Designing a nanobody against a DUF1905 domain protein

The target is a DUF1905 domain-containing protein from Actinomycetes, possibly just one domain of it. Its binding site spans strands and loops, mixing aromatic side chains with charged ones.

Target sequence: MAGGTTSFEVTLVRWSGAGGWVFAPVPAEHAPEAAGPFGRVPVTATVDGRTWSTSVWRDRRAGWLLPVPARIRAGKDHGDPVTVAVEVDPTRR

Starting nanobody: QLQLVESGGGLVQAGGSMRLSCAASRNIVNYMMGWHRQAPGKQRELVAKIFDDSPNYADSVKGRFTISRDNTKNTVYLQMNSLKVEDTAVYYCAAAVPDREPVYWGQGTQVTVSS

Predicted structure:
């Protein structure tokens, strides 16, 4: 099981457009304090017990977003709830 | 590997307009594309980014700058209107796939706004 920071439940959001990306919104209390270049902060993320290295992205309208690739979503999509934990990885840039 | 080449920079008077272009070496449909700028003595800051059809702007440029993309030409644009002296900077095109590293950067193009 994920042993990172506090988990939270959020609803997946499919971003509009041809790219087909699906994100988990990250509430501010679980998000990094400041964004890196391009609004990116590298993290170790856990979604529904599956853990991988990725990044969260600061969007000025939508807040912090965690991209959740298909292999992690396991069939979930827009509107589906997921349990998420995010831990900043200070060793990656 | 993705290569990004900026063009369109130069000298412009305050109040004027300028359009920057960023040509990508491959299809950019899955990329978050953006423009950053760095003025002398300052840190590089995000100016605008676009993911799919969803643009995002720094407060300092909102209402004056417009980011757009033409996926058929693998090109991203920054239309800059009502330019101010404080917009003077090197402007960098950037690209990233949301779940992947690295962030790709162009070489930059100089924009100089004179009063």
């Amino acid at each position: 099981m994920a042993g990172g920071t506090t988990s939270f439940e959020v609803t997946l959001v499919r971003w509009s457009g041809a790219g087909g990306w699906v994100f988990a919104p990250v509430p501010a209390e679980h998000a990094p304090e400041a964004a890196g270049p391009f609004g990116r902060v590298p993290v170790t993320a856990t979604v529904d017990g599956r853990t991988w290295s990725t990044s969260v992205w600061r969007d000025r309208r939508a807040g912090w977003l965690l991209p959740v690739p298909a292999r992690i979503r396991a069939g979930k999509d827009h509107g589906d709830p997921v349990t998420v934990a995010v831990e900043v990885d200070p060793t990656r840039r | 590997q993705l290569q990004l080449v900026e063009s369109g920079g130069g000298l412009v008077q305050a109040g004027g307009s300028m359009r920057l272009s960023c040509a990508a070496s491959r299809n950019i449909v899955n990329y978050m594309m953006g423009w950053h700028r760095q003025a002398p003595g300052k840190q590089r800051e995000l100016v605008a980014k676009i993911f799919d059809d969803s643009p995002n702007y720094a407060d300092s440029v909102k209402g004056r700058f417009t980011i757009s993309r033409d996926n058929t030409k693998n090109t991203v644009y920054l239309q800059m209107n009502s330019l101010k002296v404080e917009d003077t900077a090197v402007y960098y095109c950037a690209a990233a796939v949301p779940d992947r590293e690295p962030v790709y950067w162009g070489q930059g193009t100089q924009v100089t706004v004179s009063s």

Every structure and binding outcome here comes from computation, with nothing measured. Numbering is sequential along each chain and follows no antibody scheme.

At the start, the binder's Met32, His36, Leu46, Lys49, Ala94, Ala96 and Val103 gather around target Phe38. CDR2 meets the target's Trp15, Trp21 and Phe23, while CDR3 reaches its Trp57 and several arginines.

If we built D53G+A96I, would it beat the starting design, our first running best? Probably not; it is predicted to fall short. Binder position 53 has no lasting contact either way. Ala96 lies against target Phe38 and Trp57, but Ile96 keeps only Trp57, and binder Val103 loses target Phe38 and Arg40. The bulkier isoleucine may crowd this corner, though glycine could also loosen CDR2.

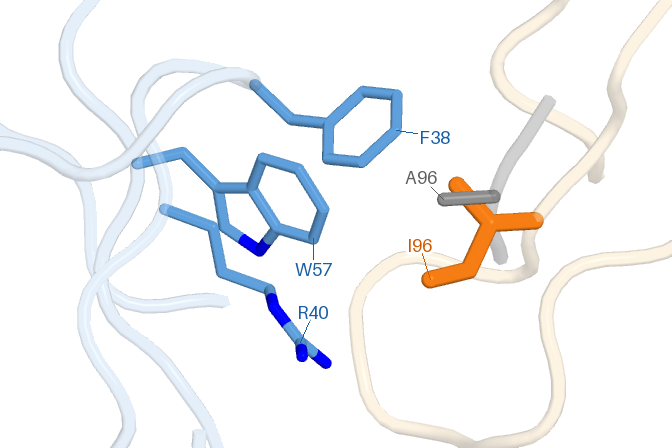
A96I is shown with the old side chain gray, the new one orange, and target Phe38, Arg40 and Trp57 blue. Here and below, any dashes link polar atoms that lie close in one sampled model; some don't hold up in repeat predictions, and the text doesn't count them.

What does N30T+D52S do to affinity? It leaves the predicted affinity about unchanged, so we keep the start. Binder position 30 only grazes the target in either form. Ser52 trades aspartate's hydrogen bond to the target's Gly19 backbone for one to its Ser16 backbone, plausibly an even exchange.

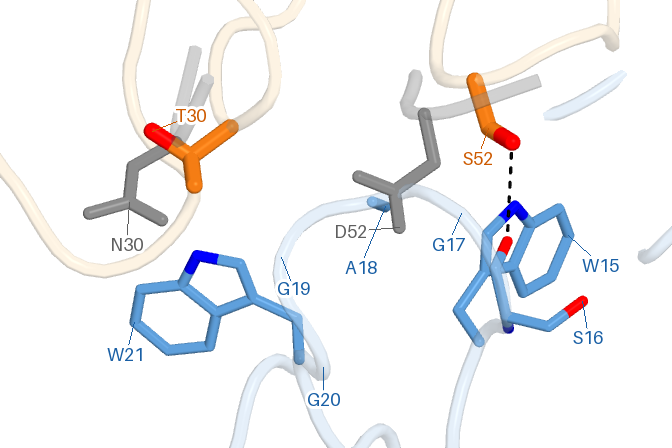
D52S and N30T appear beside the target stretch from Trp15 to Trp21.

Does G34Y+D99R bind more tightly or more loosely than the running best? More loosely, the model says, and in a different pose. Binder Asp99 had a salt bridge with target Arg71; Arg99 pairs with target Asp59 instead. Tyr34 hydrogen-bonds to target Trp21, where glycine merely brushed Phe38. Either the reversed charge or the added bulk could drive the shift.

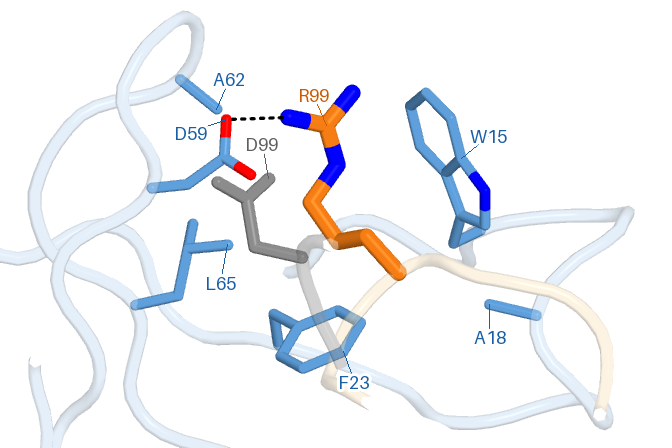
D99R is shown near target Trp15, Phe23 and Asp59, with the old binder laid onto the new pose.

Is there any binding penalty from S54T+A94D? Yes, a large predicted one. The binder's Ser54 rested on target Trp15 and its Ala94 on Phe38, but the variant cannot be placed reliably. Burying a charge against an aromatic ring is a likely cost, though we have no trustworthy new contacts to check.

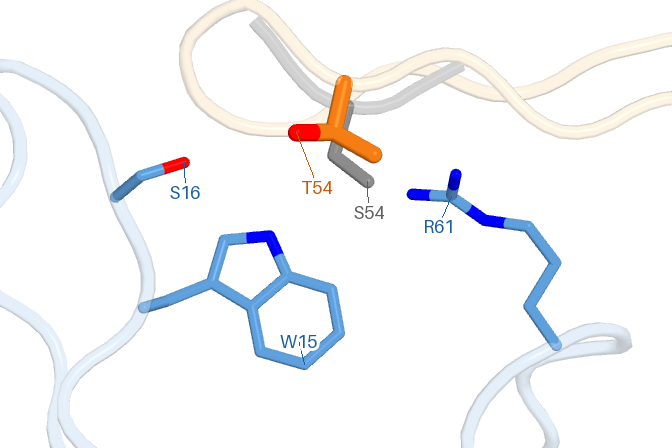
S54T is shown near target Trp15, Ser16 and Arg61, with the variant laid onto the earlier pose.

Would N56K+E101Y outdo the running best? Probably not; it is expected to fall far short. Binder Asn56 hydrogen-bonded to target Asp59 and Arg60, and Glu101 formed salt bridges with target Arg40 and Arg92. The new pose is uncertain, but tyrosine cannot supply the negative charge that suits those arginines.

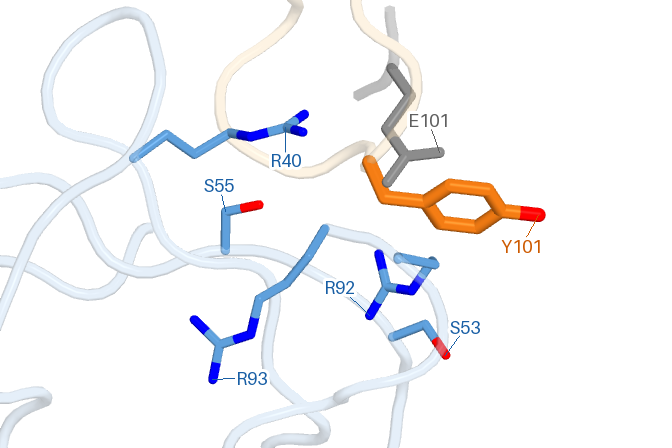
E101Y is drawn with target Arg40, Ser55, Arg92 and Arg93.

How does M32I+D99V affect affinity? It lowers it in the prediction, and again no dependable pose emerges. Binder Met32 lay against target Phe38 and Trp57, where a branched isoleucine may fit less readily. Valine at 99 also removes the charge that paired with target Arg71.

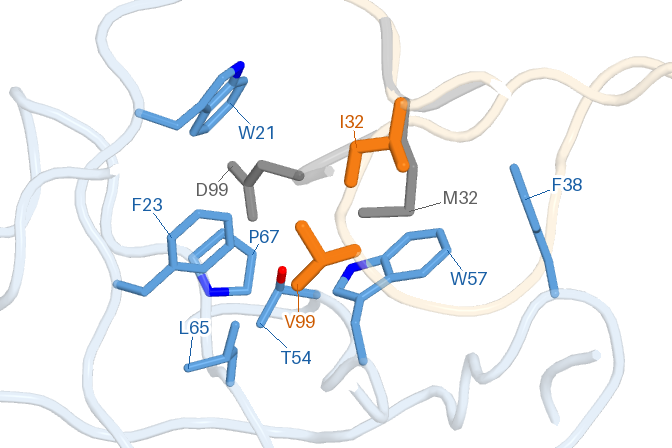
D99V and M32I are laid onto the earlier pose, near target Trp21, Phe38, Trp57 and Pro67.

Is E101D+P102V a tighter or a looser binder? Tighter, by prediction, and it becomes the running best. Binder Asp101 keeps the salt bridges to target Arg40 and Arg92, while adding packing against Thr54 and a hydrogen bond to Ser55. The shorter acid seems to fit this strand well. Binder position 102 makes no steady contact before or after, but replacing proline may reshape CDR3, so we cannot divide the credit.

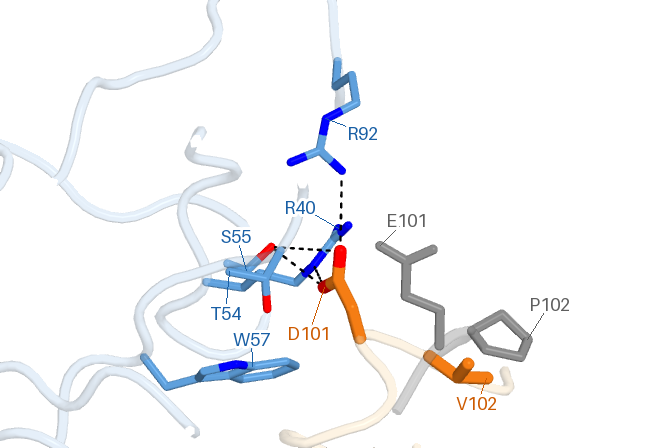
E101D and P102V appear near target Arg40, Thr54, Ser55 and Arg92, with the old binder laid onto the new pose.

Does V29Y+D101E cost anything? Yes, the model shows a binding penalty. Binder position 29 touches target Ala18 with either side chain. Glu101 retains the salt bridges but hydrogen-bonds to the target's Thr54 backbone in place of Ser55. That suggests length matters alongside charge, although the tyrosine may contribute.

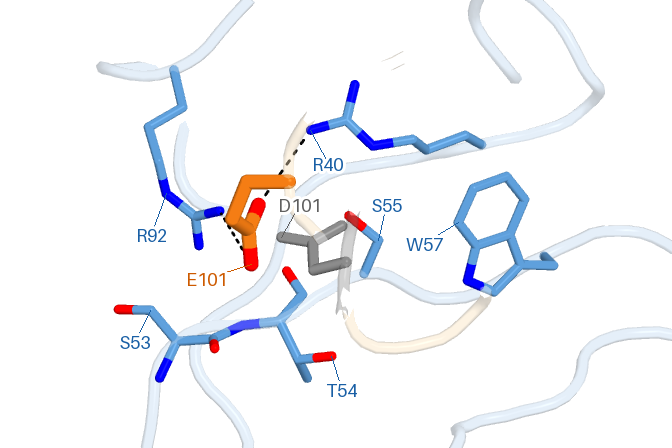
D101E is shown among target Arg40, Thr54, Ser55 and Arg92.

Suppose we made K49W+D101W: would it beat the running best? Most likely not; its computed binding is far weaker. Binder Trp49 still touches target Phe38 but lacks lysine's hydrogen bond to the Arg58 backbone. Trp101 finds new packing on target Pro42, Ser53 and Arg93, yet gives up the salt bridges. The extra surface apparently cannot replace those polar links.

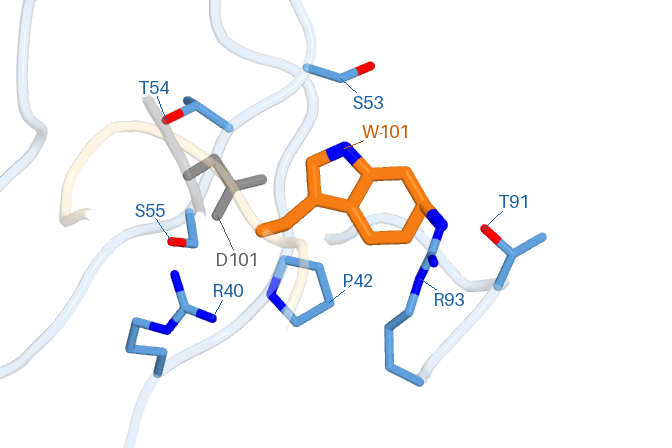
D101W is drawn with target Arg40, Pro42, Ser53, Thr54 and Arg93.

What happens to affinity with M33A+V103I? It is predicted to rise, and both edits carry forward. In the running best, Val103 touches target Phe38 and Trp57; the slightly larger Ile103 also reaches Arg40. Binder Pro55 gains a backbone hydrogen bond to target Arg61. Fuller packing is a reasonable explanation, though binder position 33, which only skims Phe38 either way, could act indirectly.

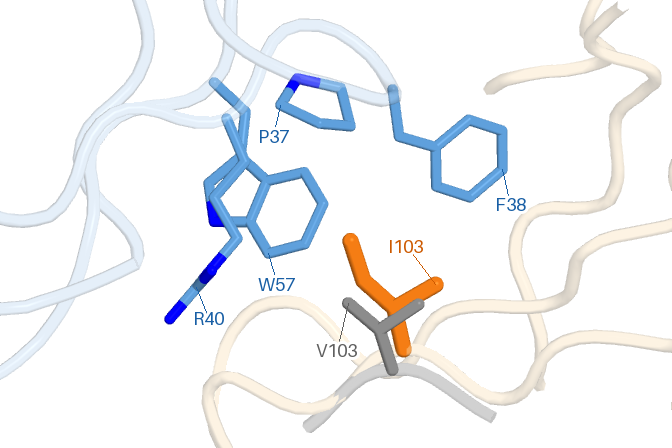
V103I appears beside target Pro37, Phe38, Arg40 and Trp57.

Does F51M+Y57N hold the target more tightly or more loosely? Neither; it is modelled to bind about as well, and the running best stays. Binder Met51 keeps target Trp15 and Trp21 but loses Phe23, Asp59 and Leu65, so the ring's wider reach may be dispensable. Binder position 57 bonds to target Arg60 through its backbone, which asparagine does too.

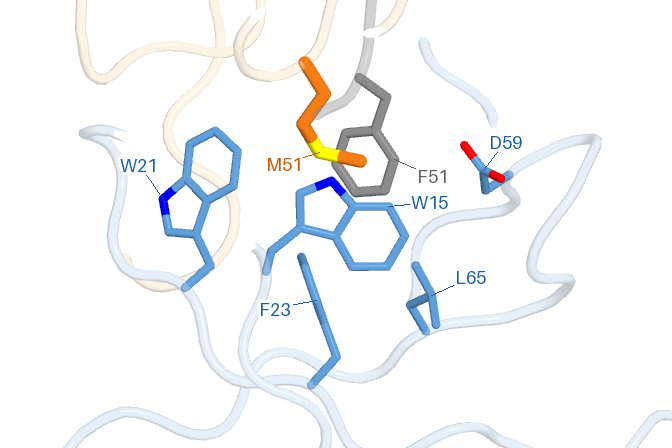
F51M is shown with target Trp15, Trp21, Phe23, Asp59 and Leu65.

Any penalty from Y31L+K49R? Yes, weaker binding is predicted. Binder Arg49 keeps lysine's contacts and adds a hydrogen bond to the target's Phe38 backbone and a salt bridge with its Asp59. Binder position 31 hardly meets target Trp21 in either form. The contacts do not explain this round.

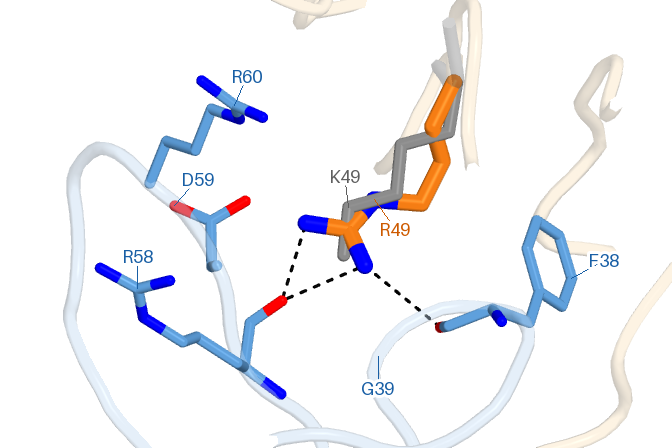
K49R is drawn near target Phe38, Arg58 and Asp59.

Would M32V+A94L, once built, surpass the running best? Probably not; the model puts it far behind. Both binder positions still touch target Phe38, but position 32 exchanges target Trp57 for Trp21, and CDR2 loses hydrogen bonds to target Arg60 and Arg61. Leucine may take up too much room beside Phe38 and displace the neighbouring surface.

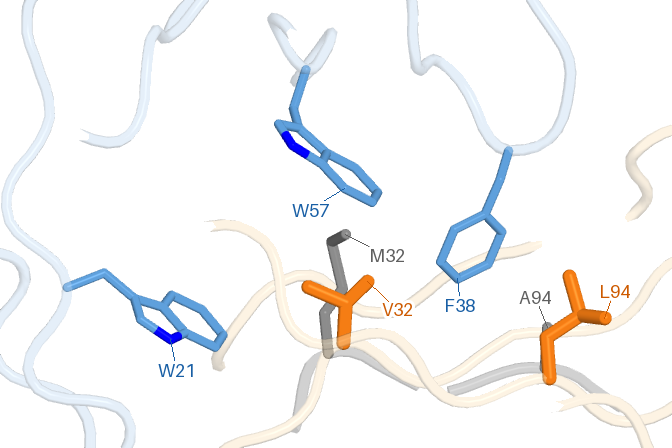
M32V and A94L appear with target Trp21, Phe38 and Trp57.

What does F51N+A96T do to affinity? It raises the computed affinity, giving a new running best. Binder Asn51 keeps only target Trp21 from phenylalanine's contacts, while Thr96 touches target Phe38 and Trp57 as alanine did. Binder Lys49 gains a salt bridge with target Asp59, though CDR2 loses hydrogen bonds elsewhere. Threonine may fill its space more snugly, but the contacts do not clearly account for the gain.

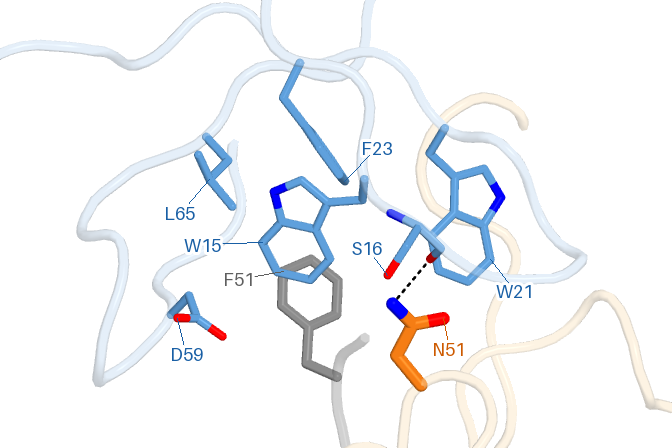
F51N is shown among target Trp15, Trp21, Phe23 and Asp59.

Is binding tighter or looser with T96A+D101E? Far looser, according to the prediction. Binder Ala96 retains threonine's partners. Glu101 keeps the salt bridge with target Arg92, but has only a backbone hydrogen bond to Arg40 and loses Thr54 and Ser55. Binder Lys49 also loses its salt bridge. This fits a preference for aspartate, though the two reversions are not separated.

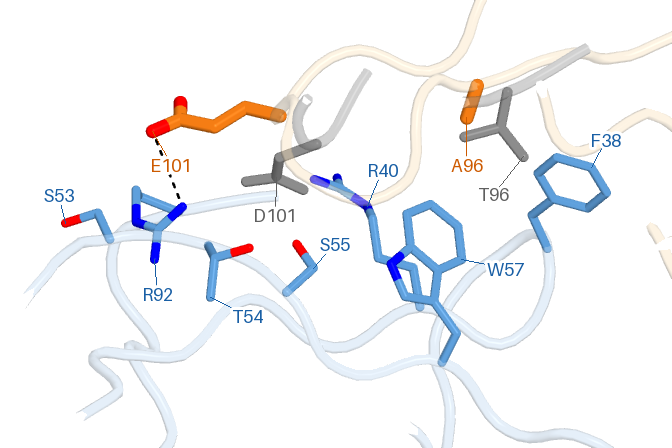
D101E and T96A are drawn with target Phe38, Arg40, Ser55, Trp57 and Arg92.

Is there a binding cost to M32Y+I103Q? Yes, a heavy one is expected. Binder Tyr32 keeps target Trp21 but loses Phe38. Gln103 just grazes target Trp57, where isoleucine packed against it, Phe38 and Arg40. The binder's His36 and Lys49 lose contacts with Phe38 too, suggesting that the pocket around that ring is disrupted.

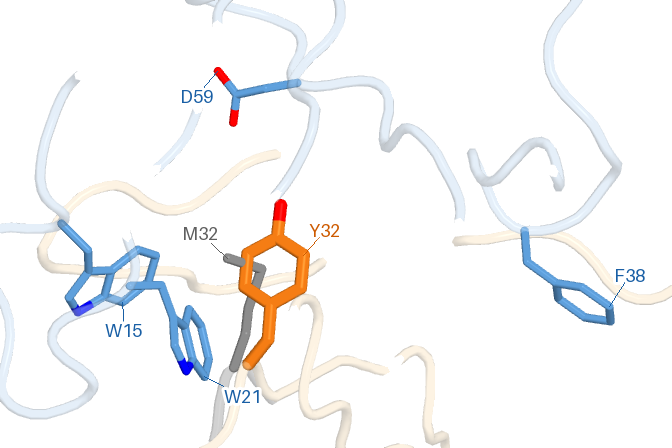
M32Y appears near target Trp15, Trp21, Phe38 and Asp59.

The overall best design carries M33A+F51N+A96T+E101D+P102V+V103I. It is predicted to bind far better than the start, with a confidently modelled interface.

Its sequence is: QLQLVESGGGLVQAGGSMRLSCAASRNIVNYMAGWHRQAPGKQRELVAKINDDSPNYADSVKGRFTISRDNTKNTVYLQMNSLKVEDTAVYYCAATVPDRDVIYWGQGTQVTVSS

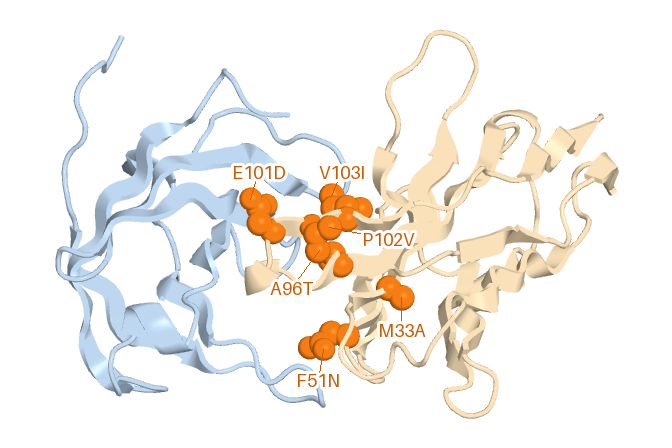
The whole final complex shows the target in pale blue, the binder in pale orange, and side chains changed from the start as orange spheres.

So what does this target want from a binder? Because the edits came in pairs, each preference is an inference. The predictions favor a close-fitting pocket for target Phe38, made from the binder's flexible Met32, hydrogen-bonding His36, Lys49, small Ala94, modestly sized Thr96 and hydrophobic Ile103. The last two also meet target Trp57, as does binder Pro98, which lies across target Trp21 and Phe23 as well.

Beside that pocket, they favor a short acid at binder position 101, pairing with target Arg40 and Arg92 and hydrogen-bonding to Ser55. CDR2 supplies polar links to the target's Asp59 to Arg61 loop, and binder position 51 need not be aromatic.

The predictions disfavor designs with charge or bulk at binder position 94, branched or aromatic replacements at 32, larger residues at 49, or glutamine at 103. They also disfavor those that lose the acid at 99 or put an aromatic ring at 101. Above all, they favor a snug fit around Phe38 and a well-placed negative charge over simply adding contacts.